Designing a minibinder against a UspA domain protein

The target is a UspA domain-containing protein from Acinetobacter rudis: MSFEHLLFVIDDDQVSPTAIHHVTQLALAFNSRLTLMSVVSIDPFFAVEFYKIAPSFTQYLLKTEAKILAQLTILKHQMLQQGILNIHTKVIHDLPIATGVLTVADEINADLIIVAAKNRNSLKKILAGSTPNAVLAISPLPVMVIN

The starting binder has 65 residues: NSIIFIIPSAAPLTVDIDSLDDGTVEVEVKTKNSEETRKYDEKEYEAVIVEVDKDGKITFTPVKK

Predicted structure:
Amino acid sequence: MSFEHLLFVIDDDQVSPTAIHHVTQLALAFNSRLTLMSVVSIDPFFAVEFYKIAPSFTQYLLKTEAKILAQLTILKHQMLQQGILNIHTKVIHDLPIATGVLTVADEINADLIIVAAKNRNSLKKILAGSTPNAVLAISPLPVMVIN
Amino acid sequence: NSIIFIIPSAAPLTVDIDSLDDGTVEVEVKTKNSEETRKYDEKEYEAVIVEVDKDGKITFTPVKK
């Protein structure tokens, strides 16, 4: 198992402090390259078509996407301040989500995929399914699941 | 405190991880042919390696702090 390039998948509007801690400590210990990726649930093509019918709802969804991008940038800055020297961000709109994760992993030559286990009391997780299990079903790479 | 679960094999599986109030973590792992549940004390273990062989046998290797 190698830790040269870590792919940290952030698929929630709140990033787990526990997951942030573990990924940060791992990247520092091994001087890893770190890519933070966020999966945005709104398809840009769908948003354009839906805007024709419901502009205010479409604007709400696009504002939500911008919020996710801003949060990802803030996290990158925090991890840089903790001493991680080589950190990048990536946003994808792919469905299925696990296929998008593996596409990014291949592009960056990741050697470990890191996903957080979501709290099962989350209504959002119940509706959207489980990203860790979707990735585990098809991943050719080691997967770290952080509780 | 939390426990990291590391799945090094590419074999298809699902995990369901639950943190209990007494400081234990329960993990349920399912394959095509098998289902296994384990509990680990967050204070004692840092990680658990979960492996699935060709026959669908699930092996849990806990790593102490």

The site centers on the target strand running from V143 to I146, which pairs with the binder's first strand through backbone hydrogen bonds. Beside it lie the target's helical residues H22, N133 and L136 and its loop residues M1, P140 and N147. All structures and binding outcomes here are predictions, with no experimental affinity measurements behind them.

Each mutant is made from the current lead, the best design so far, and compared with it. Swaps always name binder residues.

1. What happens with A10M/D18N? Loop residue A10 rests against target P140, and D18, in the second strand, forms a salt bridge with target R120. Predicted binding is essentially unchanged, and the starting design remains the lead. M10 still meets P140, while the uncharged N18 only grazes R120. The salt bridge may be dispensable, unless the methionine offsets its loss.

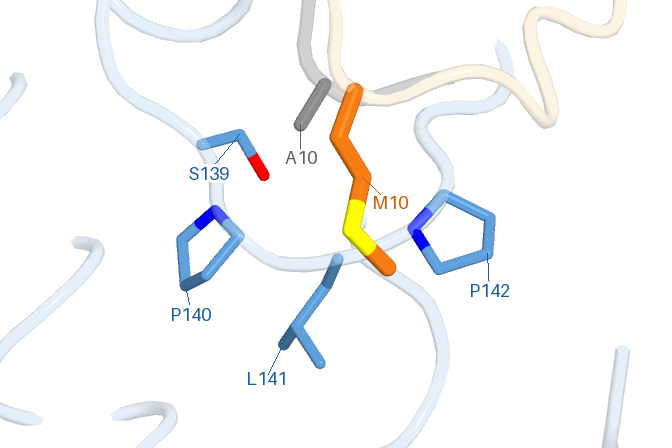
A10M is shown near target S139, P140, L141 and P142, with the old side chain gray, the new one orange and target residues blue. In every panel, a dashed line is a polar contact in that particular model; some don't hold up in repeat predictions, and the text doesn't count them.

2. How does F5W fare? F5, in the first strand, shares a backbone hydrogen bond with target V145. The swap is predicted to be deleterious and is dropped. The mutant cannot be placed reliably on the target. Tryptophan offers the same backbone groups, so its larger ring may disturb the packing that positions the strand.

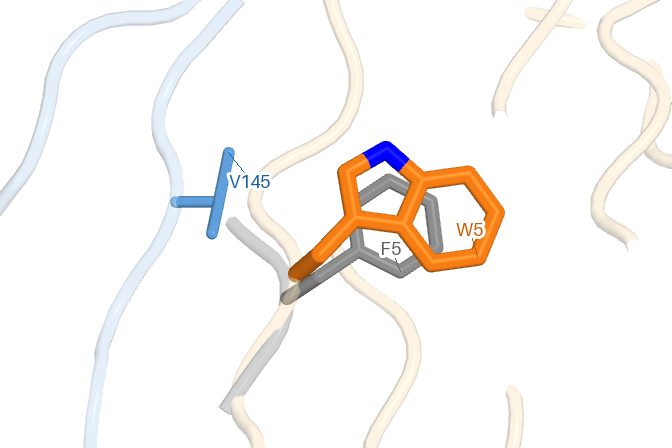
F5W is shown with target V145.

3. What about I7L/P8L? I7, in the first strand, lies against target L136 and bonds backbone to backbone with target V143, while loop residue P8 brushes target M1 and P142. The pair is computed to be unfavorable and is set aside. Its binding arrangement is uncertain. Leucine favors strands less than isoleucine and is more flexible than proline, so either swap could loosen this segment.

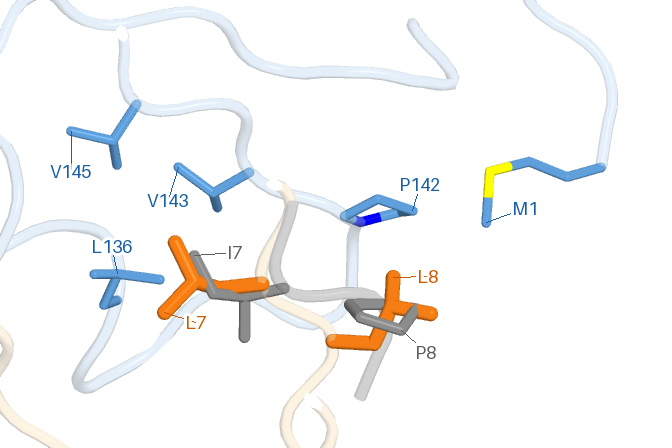
I7L/P8L is shown with target M1, L136, P142, V143 and V145.

4. What does P8R/S19D do? P8 has only its light contacts with target M1 and P142, and S19, in the second strand, hydrogen-bonds to target N147. Predicted binding is reduced, so the lead stays. No dependable placement emerges, and with two new charges and a proline removed at once, this mutant cannot single out a cause.

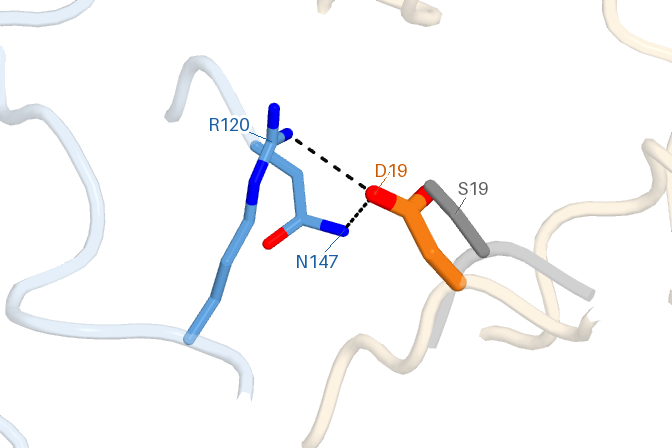
S19D is shown with target R120 and N147.

5. How does the binder respond to I6T/I17L? I6, in the first strand, sits against target M1 and M144, and I17, in the second, against target V145 and N147. The mutant is far inferior by the score and is discarded. Its position on the target is unresolved. Threonine puts a hydroxyl between two nonpolar methionines and leucine moves the branch point at position 17, so both are plausible causes.

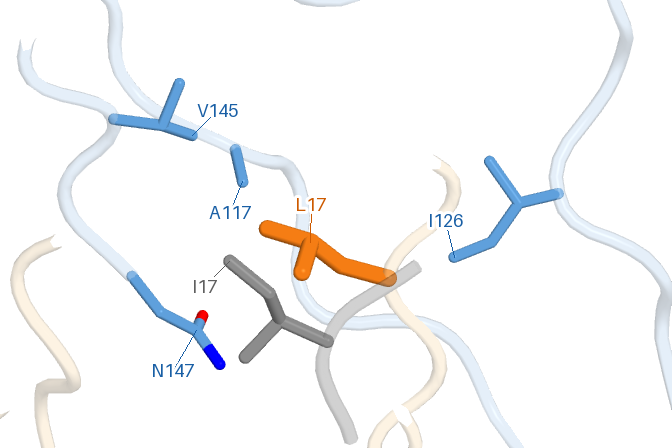
I17L is shown with target A117, I126, V145 and N147.

6. What follows from F5D/V15A? F5 pairs with target V145, while V15, in the second strand, touches target L136 and makes a backbone hydrogen bond to target N133. These swaps are predicted to diminish binding sharply, and neither is kept. The complex has no well-defined arrangement. Both remove nonpolar bulk, and aspartate is also a poor strand former, which could undermine the pairing.

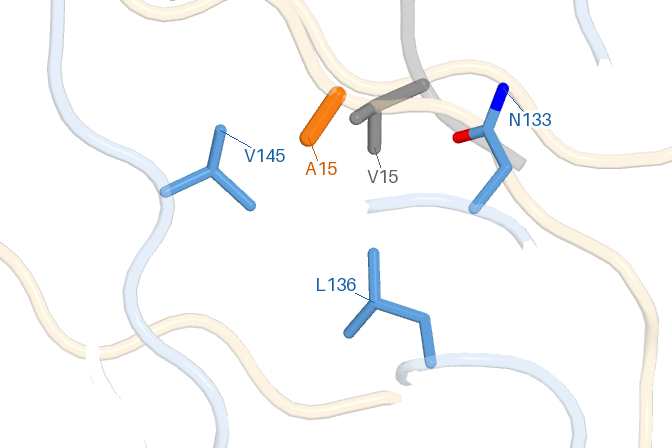
V15A is shown with target N133, L136 and V145.

7. What is the effect of A10L/P12L? In the loop between the first two strands, A10 touches target P140 and P12 has no consistent partner on the target. The combination is predicted to be deleterious, leaving the lead in place. The mutant docks ambiguously. Since a large methionine is tolerated at position 10 in mutant 1, losing the proline's rigidity is a reasonable but unproven explanation.

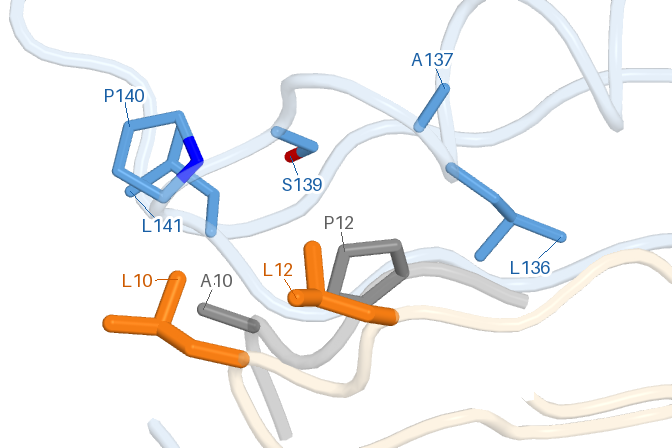
A10L/P12L is shown with target L136, A137, S139, P140 and L141.

8. Where does I7Y/T14N lead? I7 contacts target L136 and pairs with target V143, and T14, in the second strand, leans on target N133. Predicted binding is reduced, and the swaps are not retained. The binder shifts: Y7 now meets target P142 instead, and N14 hardly reaches N133. Binder I4, F5 and I6 also lose their links to target H22, V145 and M144, respectively. The tyrosine may be too large for the space beside L136, though it is not tested alone.

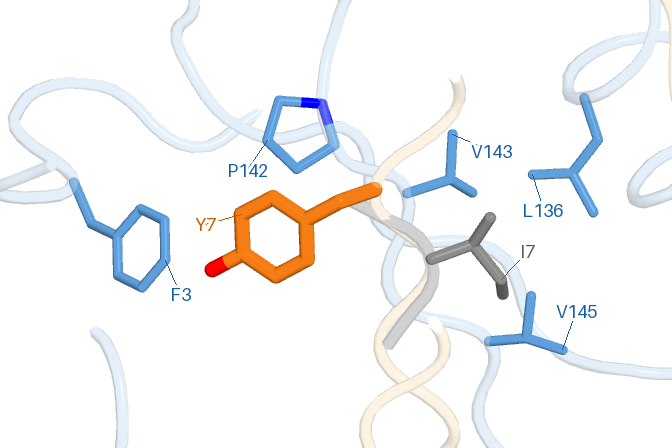
I7Y is shown with target F3, L136, P142, V143 and V145.

9. How does S2A/L13V compare? Both positions are in loops, where S2 hydrogen-bonds to target H22 and L13 lies against target L136. The mutant is inferior by the score, so the starting design continues. No reliable binding mode appears. Alanine lacks serine's hydroxyl and valine has less reach than leucine, and either loss could matter.

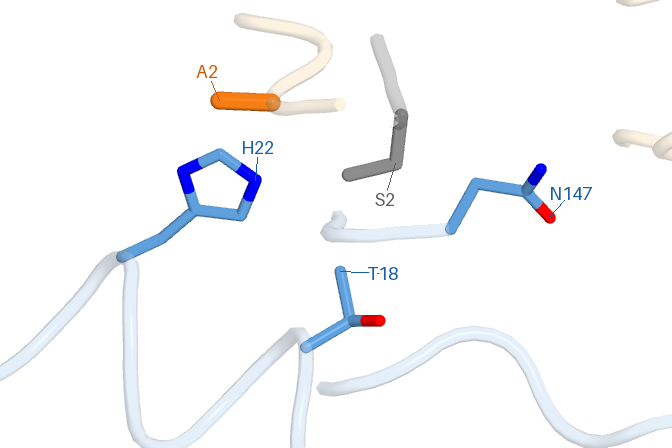
S2A is shown with target T18, H22 and N147, with the mutant overlaid on the earlier design's position.

10. What comes of A10S/V15L? A10 touches target P140, and V15 touches target L136 while its backbone bonds to target N133. The pair is predicted to be beneficial and becomes the current lead. S10 keeps the P140 contact. L15 keeps both of valine's interactions and also reaches target V145, which binder I17 no longer touches. Leucine plausibly fills the nonpolar space between L136 and V145 better, although the serine may contribute too.

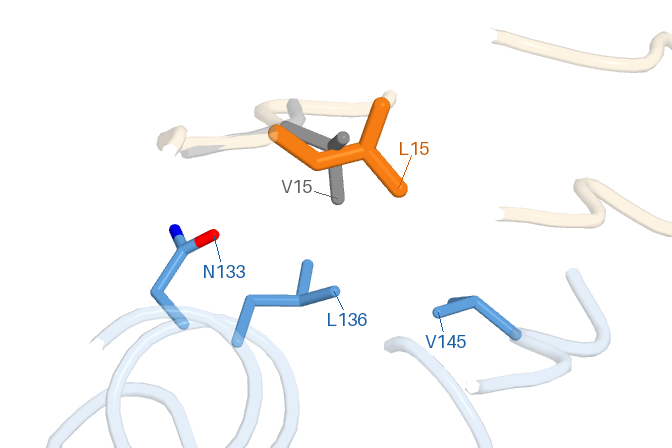
V15L is shown with target N133, L136 and V145.

11. What happens when I3L/T14R is added? In the current lead, loop residue I3 shares a backbone hydrogen bond with target N147, and T14 rests on target N133. Predicted binding is improved, and both swaps are carried forward. L3 keeps the backbone bond and R14 still lies against N133. With the partners unchanged, the contacts do not explain the gain.

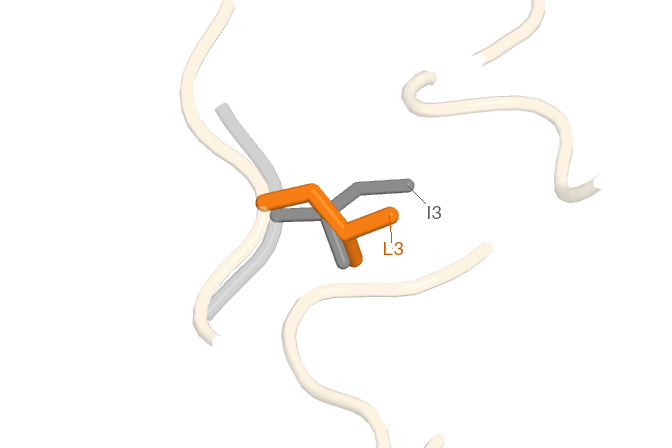
I3L is shown, with no target residue near enough to be drawn.

12. How about F5L? F5 still makes its backbone bond with target V145. The swap is computed to be unfavorable, so phenylalanine stays. L5 preserves that bond, but binder R14 loses target N133. Binder D16 picks up target I126, and binder S2 regains a bond to target H22 that the current lead lacks. With both tryptophan and leucine faring worse, phenylalanine's particular size and shape probably help support the strand.

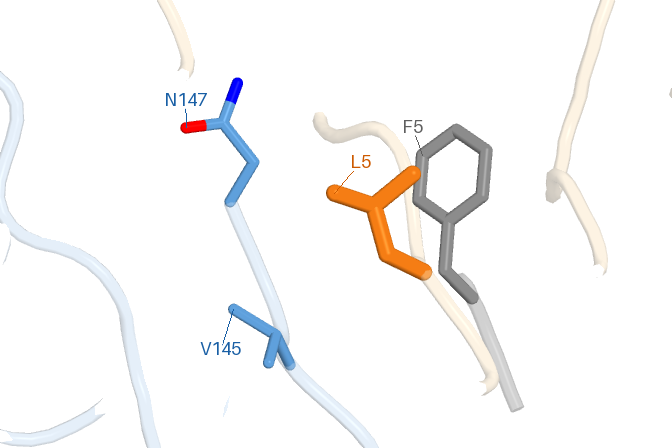
F5L is shown with target V145 and N147.

13. What results from I4L/V25S? I4, in the first strand, nestles against target H22 and M144, while V25, in the third, just skims target N147. Predicted binding is greatly reduced, and the mutant is rejected. L4 keeps H22 but trades M144 for target I146. S25 gains a hydrogen bond to N147, and binder S2 gains one to H22. These bonds may not make up for the lost M144 contact or for the removal of two strand-favoring side chains.

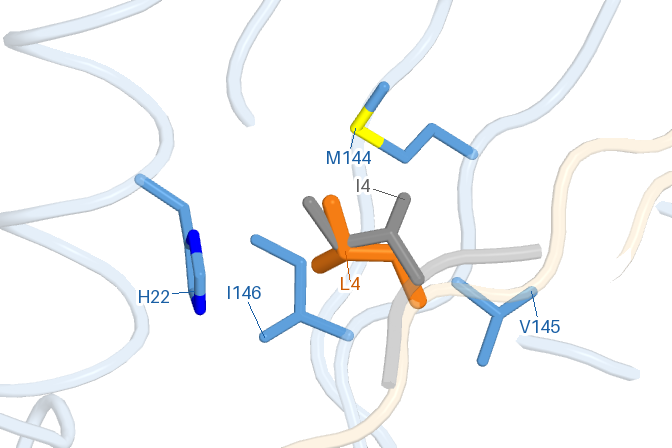
I4L is shown with target H22, M144, V145 and I146.

14. What does I17L do by itself? In the current lead, I17 lies against target N147. The swap is predicted to be strongly deleterious, and isoleucine is retained. The binder no longer settles into a clear position. The two residues are isomers, so shape is the likely issue: branching next to the backbone may suit this strand. This swap could also account for mutant 5.

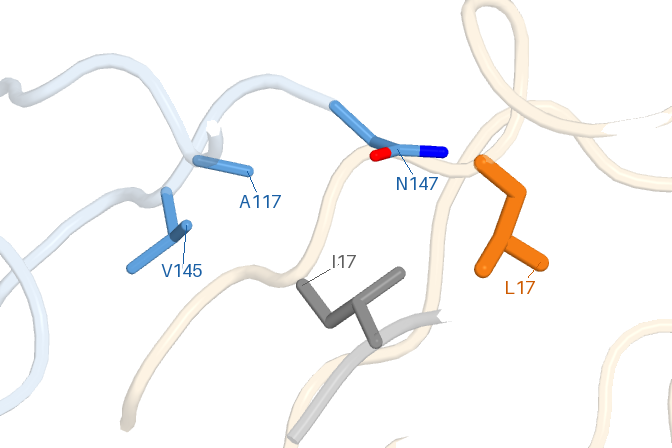
I17L is shown with target A117, V145 and N147, with the mutant overlaid on the earlier design's position.

15. And what does S19D do alone? S19 hydrogen-bonds to target N147. The swap is predicted to boost binding, making this the current lead. D19 keeps the bond, and binder S2 again bonds to target H22. That S2 bond also appears in mutants 12 and 13, so it is not sufficient for a gain. The carboxylate may be a better partner for N147. Suspicion for mutant 4 now falls on P8R, although the surrounding sequence differs.

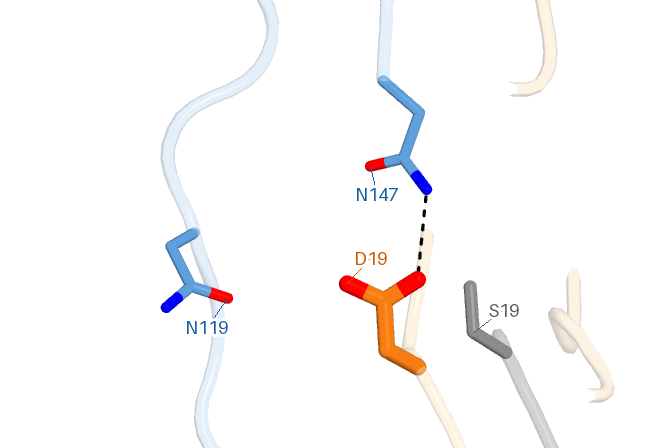
S19D is shown with target N119 and N147.

16. How does P12M/R14K perform? P12 now touches target A137, and R14 lies along target N133. By the score the mutant is much inferior, and the lead is unchanged. M12 makes only a faint contact with target L136, and K14 has no lasting target partner. Proline may shape the loop, as mutant 7 also suggests, and lysine may not replace arginine's broad, flat end despite its matching charge.

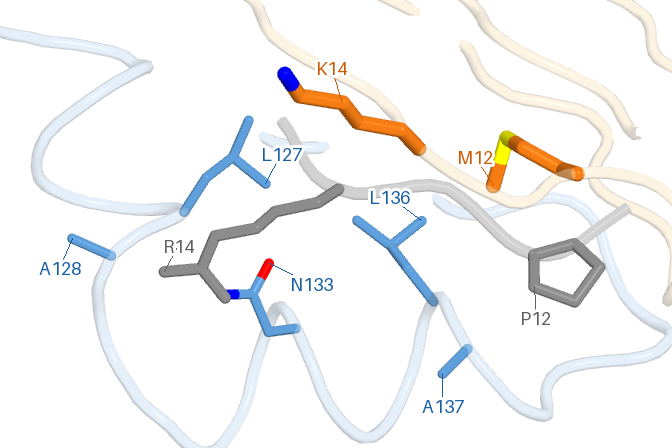
P12M/R14K is shown with target L127, A128, N133, L136 and A137.

17. What is the result of I6T/D19S? I6 sits against target M1 and M144, and D19 hydrogen-bonds to target N147. The pair is computed to be highly unfavorable and is not adopted. Its placement is uncertain. Restoring S19 merely recreates mutant 11, which has a defined interface, so that loss of definition points to I6T. The smaller, polar threonine probably suits the two methionines poorly.

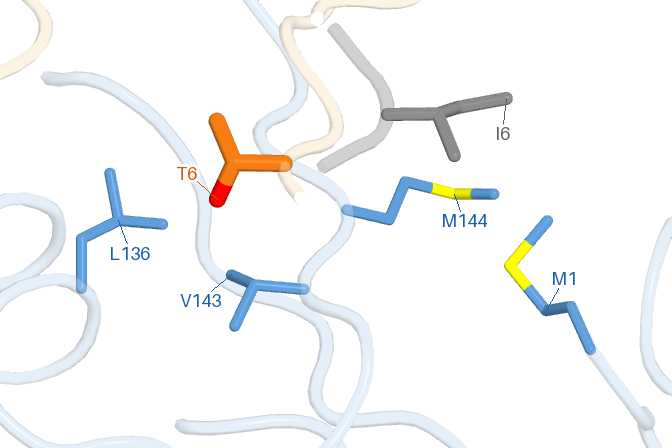
I6T is shown with target M1, L136, V143 and M144, with the mutant overlaid on the earlier design's position.

The best design overall is mutant 15, which carries I3L/A10S/T14R/V15L/S19D. It is far superior to the start by the score, and its interface is predicted with confidence.

Its sequence is: NSLIFIIPSSAPLRLDIDDLDDGTVEVEVKTKNSEETRKYDEKEYEAVIVEVDKDGKITFTPVKK

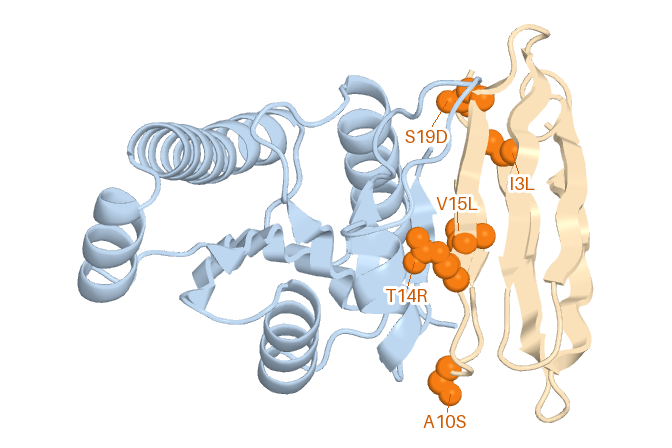
The whole final complex is shown with the target pale blue, the binder pale orange and the side chains that differ from the start as orange spheres.

The predictions favor a binder whose backbone pairs with target N147, V145 and V143 through positions 3, 5 and 7. Phenylalanine is preferred at 5. Isoleucines at 4 and 6 cover the target's M144 and its neighbors H22, I146 and M1, while binder I7, L13 and L15 gather around target L136, with L15 extending to V145. Target N133 takes a backbone bond from L15 and a contact from R14, and target N147 is best served by isoleucine at 17 and aspartate at 19. At the edges, binder S2 bonds to target H22, S10 meets target P140 and P12 meets target A137.

The clearest things to avoid, on these predictions, are threonine at 6, leucine at 17, and tryptophan or leucine at 5. Replacing the prolines at 8 and 12 or the isoleucines at 4 and 7 also looks risky, though that evidence comes only from paired swaps. The predictions favor preserving strand pairing and closely fitted nonpolar side chains over simply adding hydrogen bonds.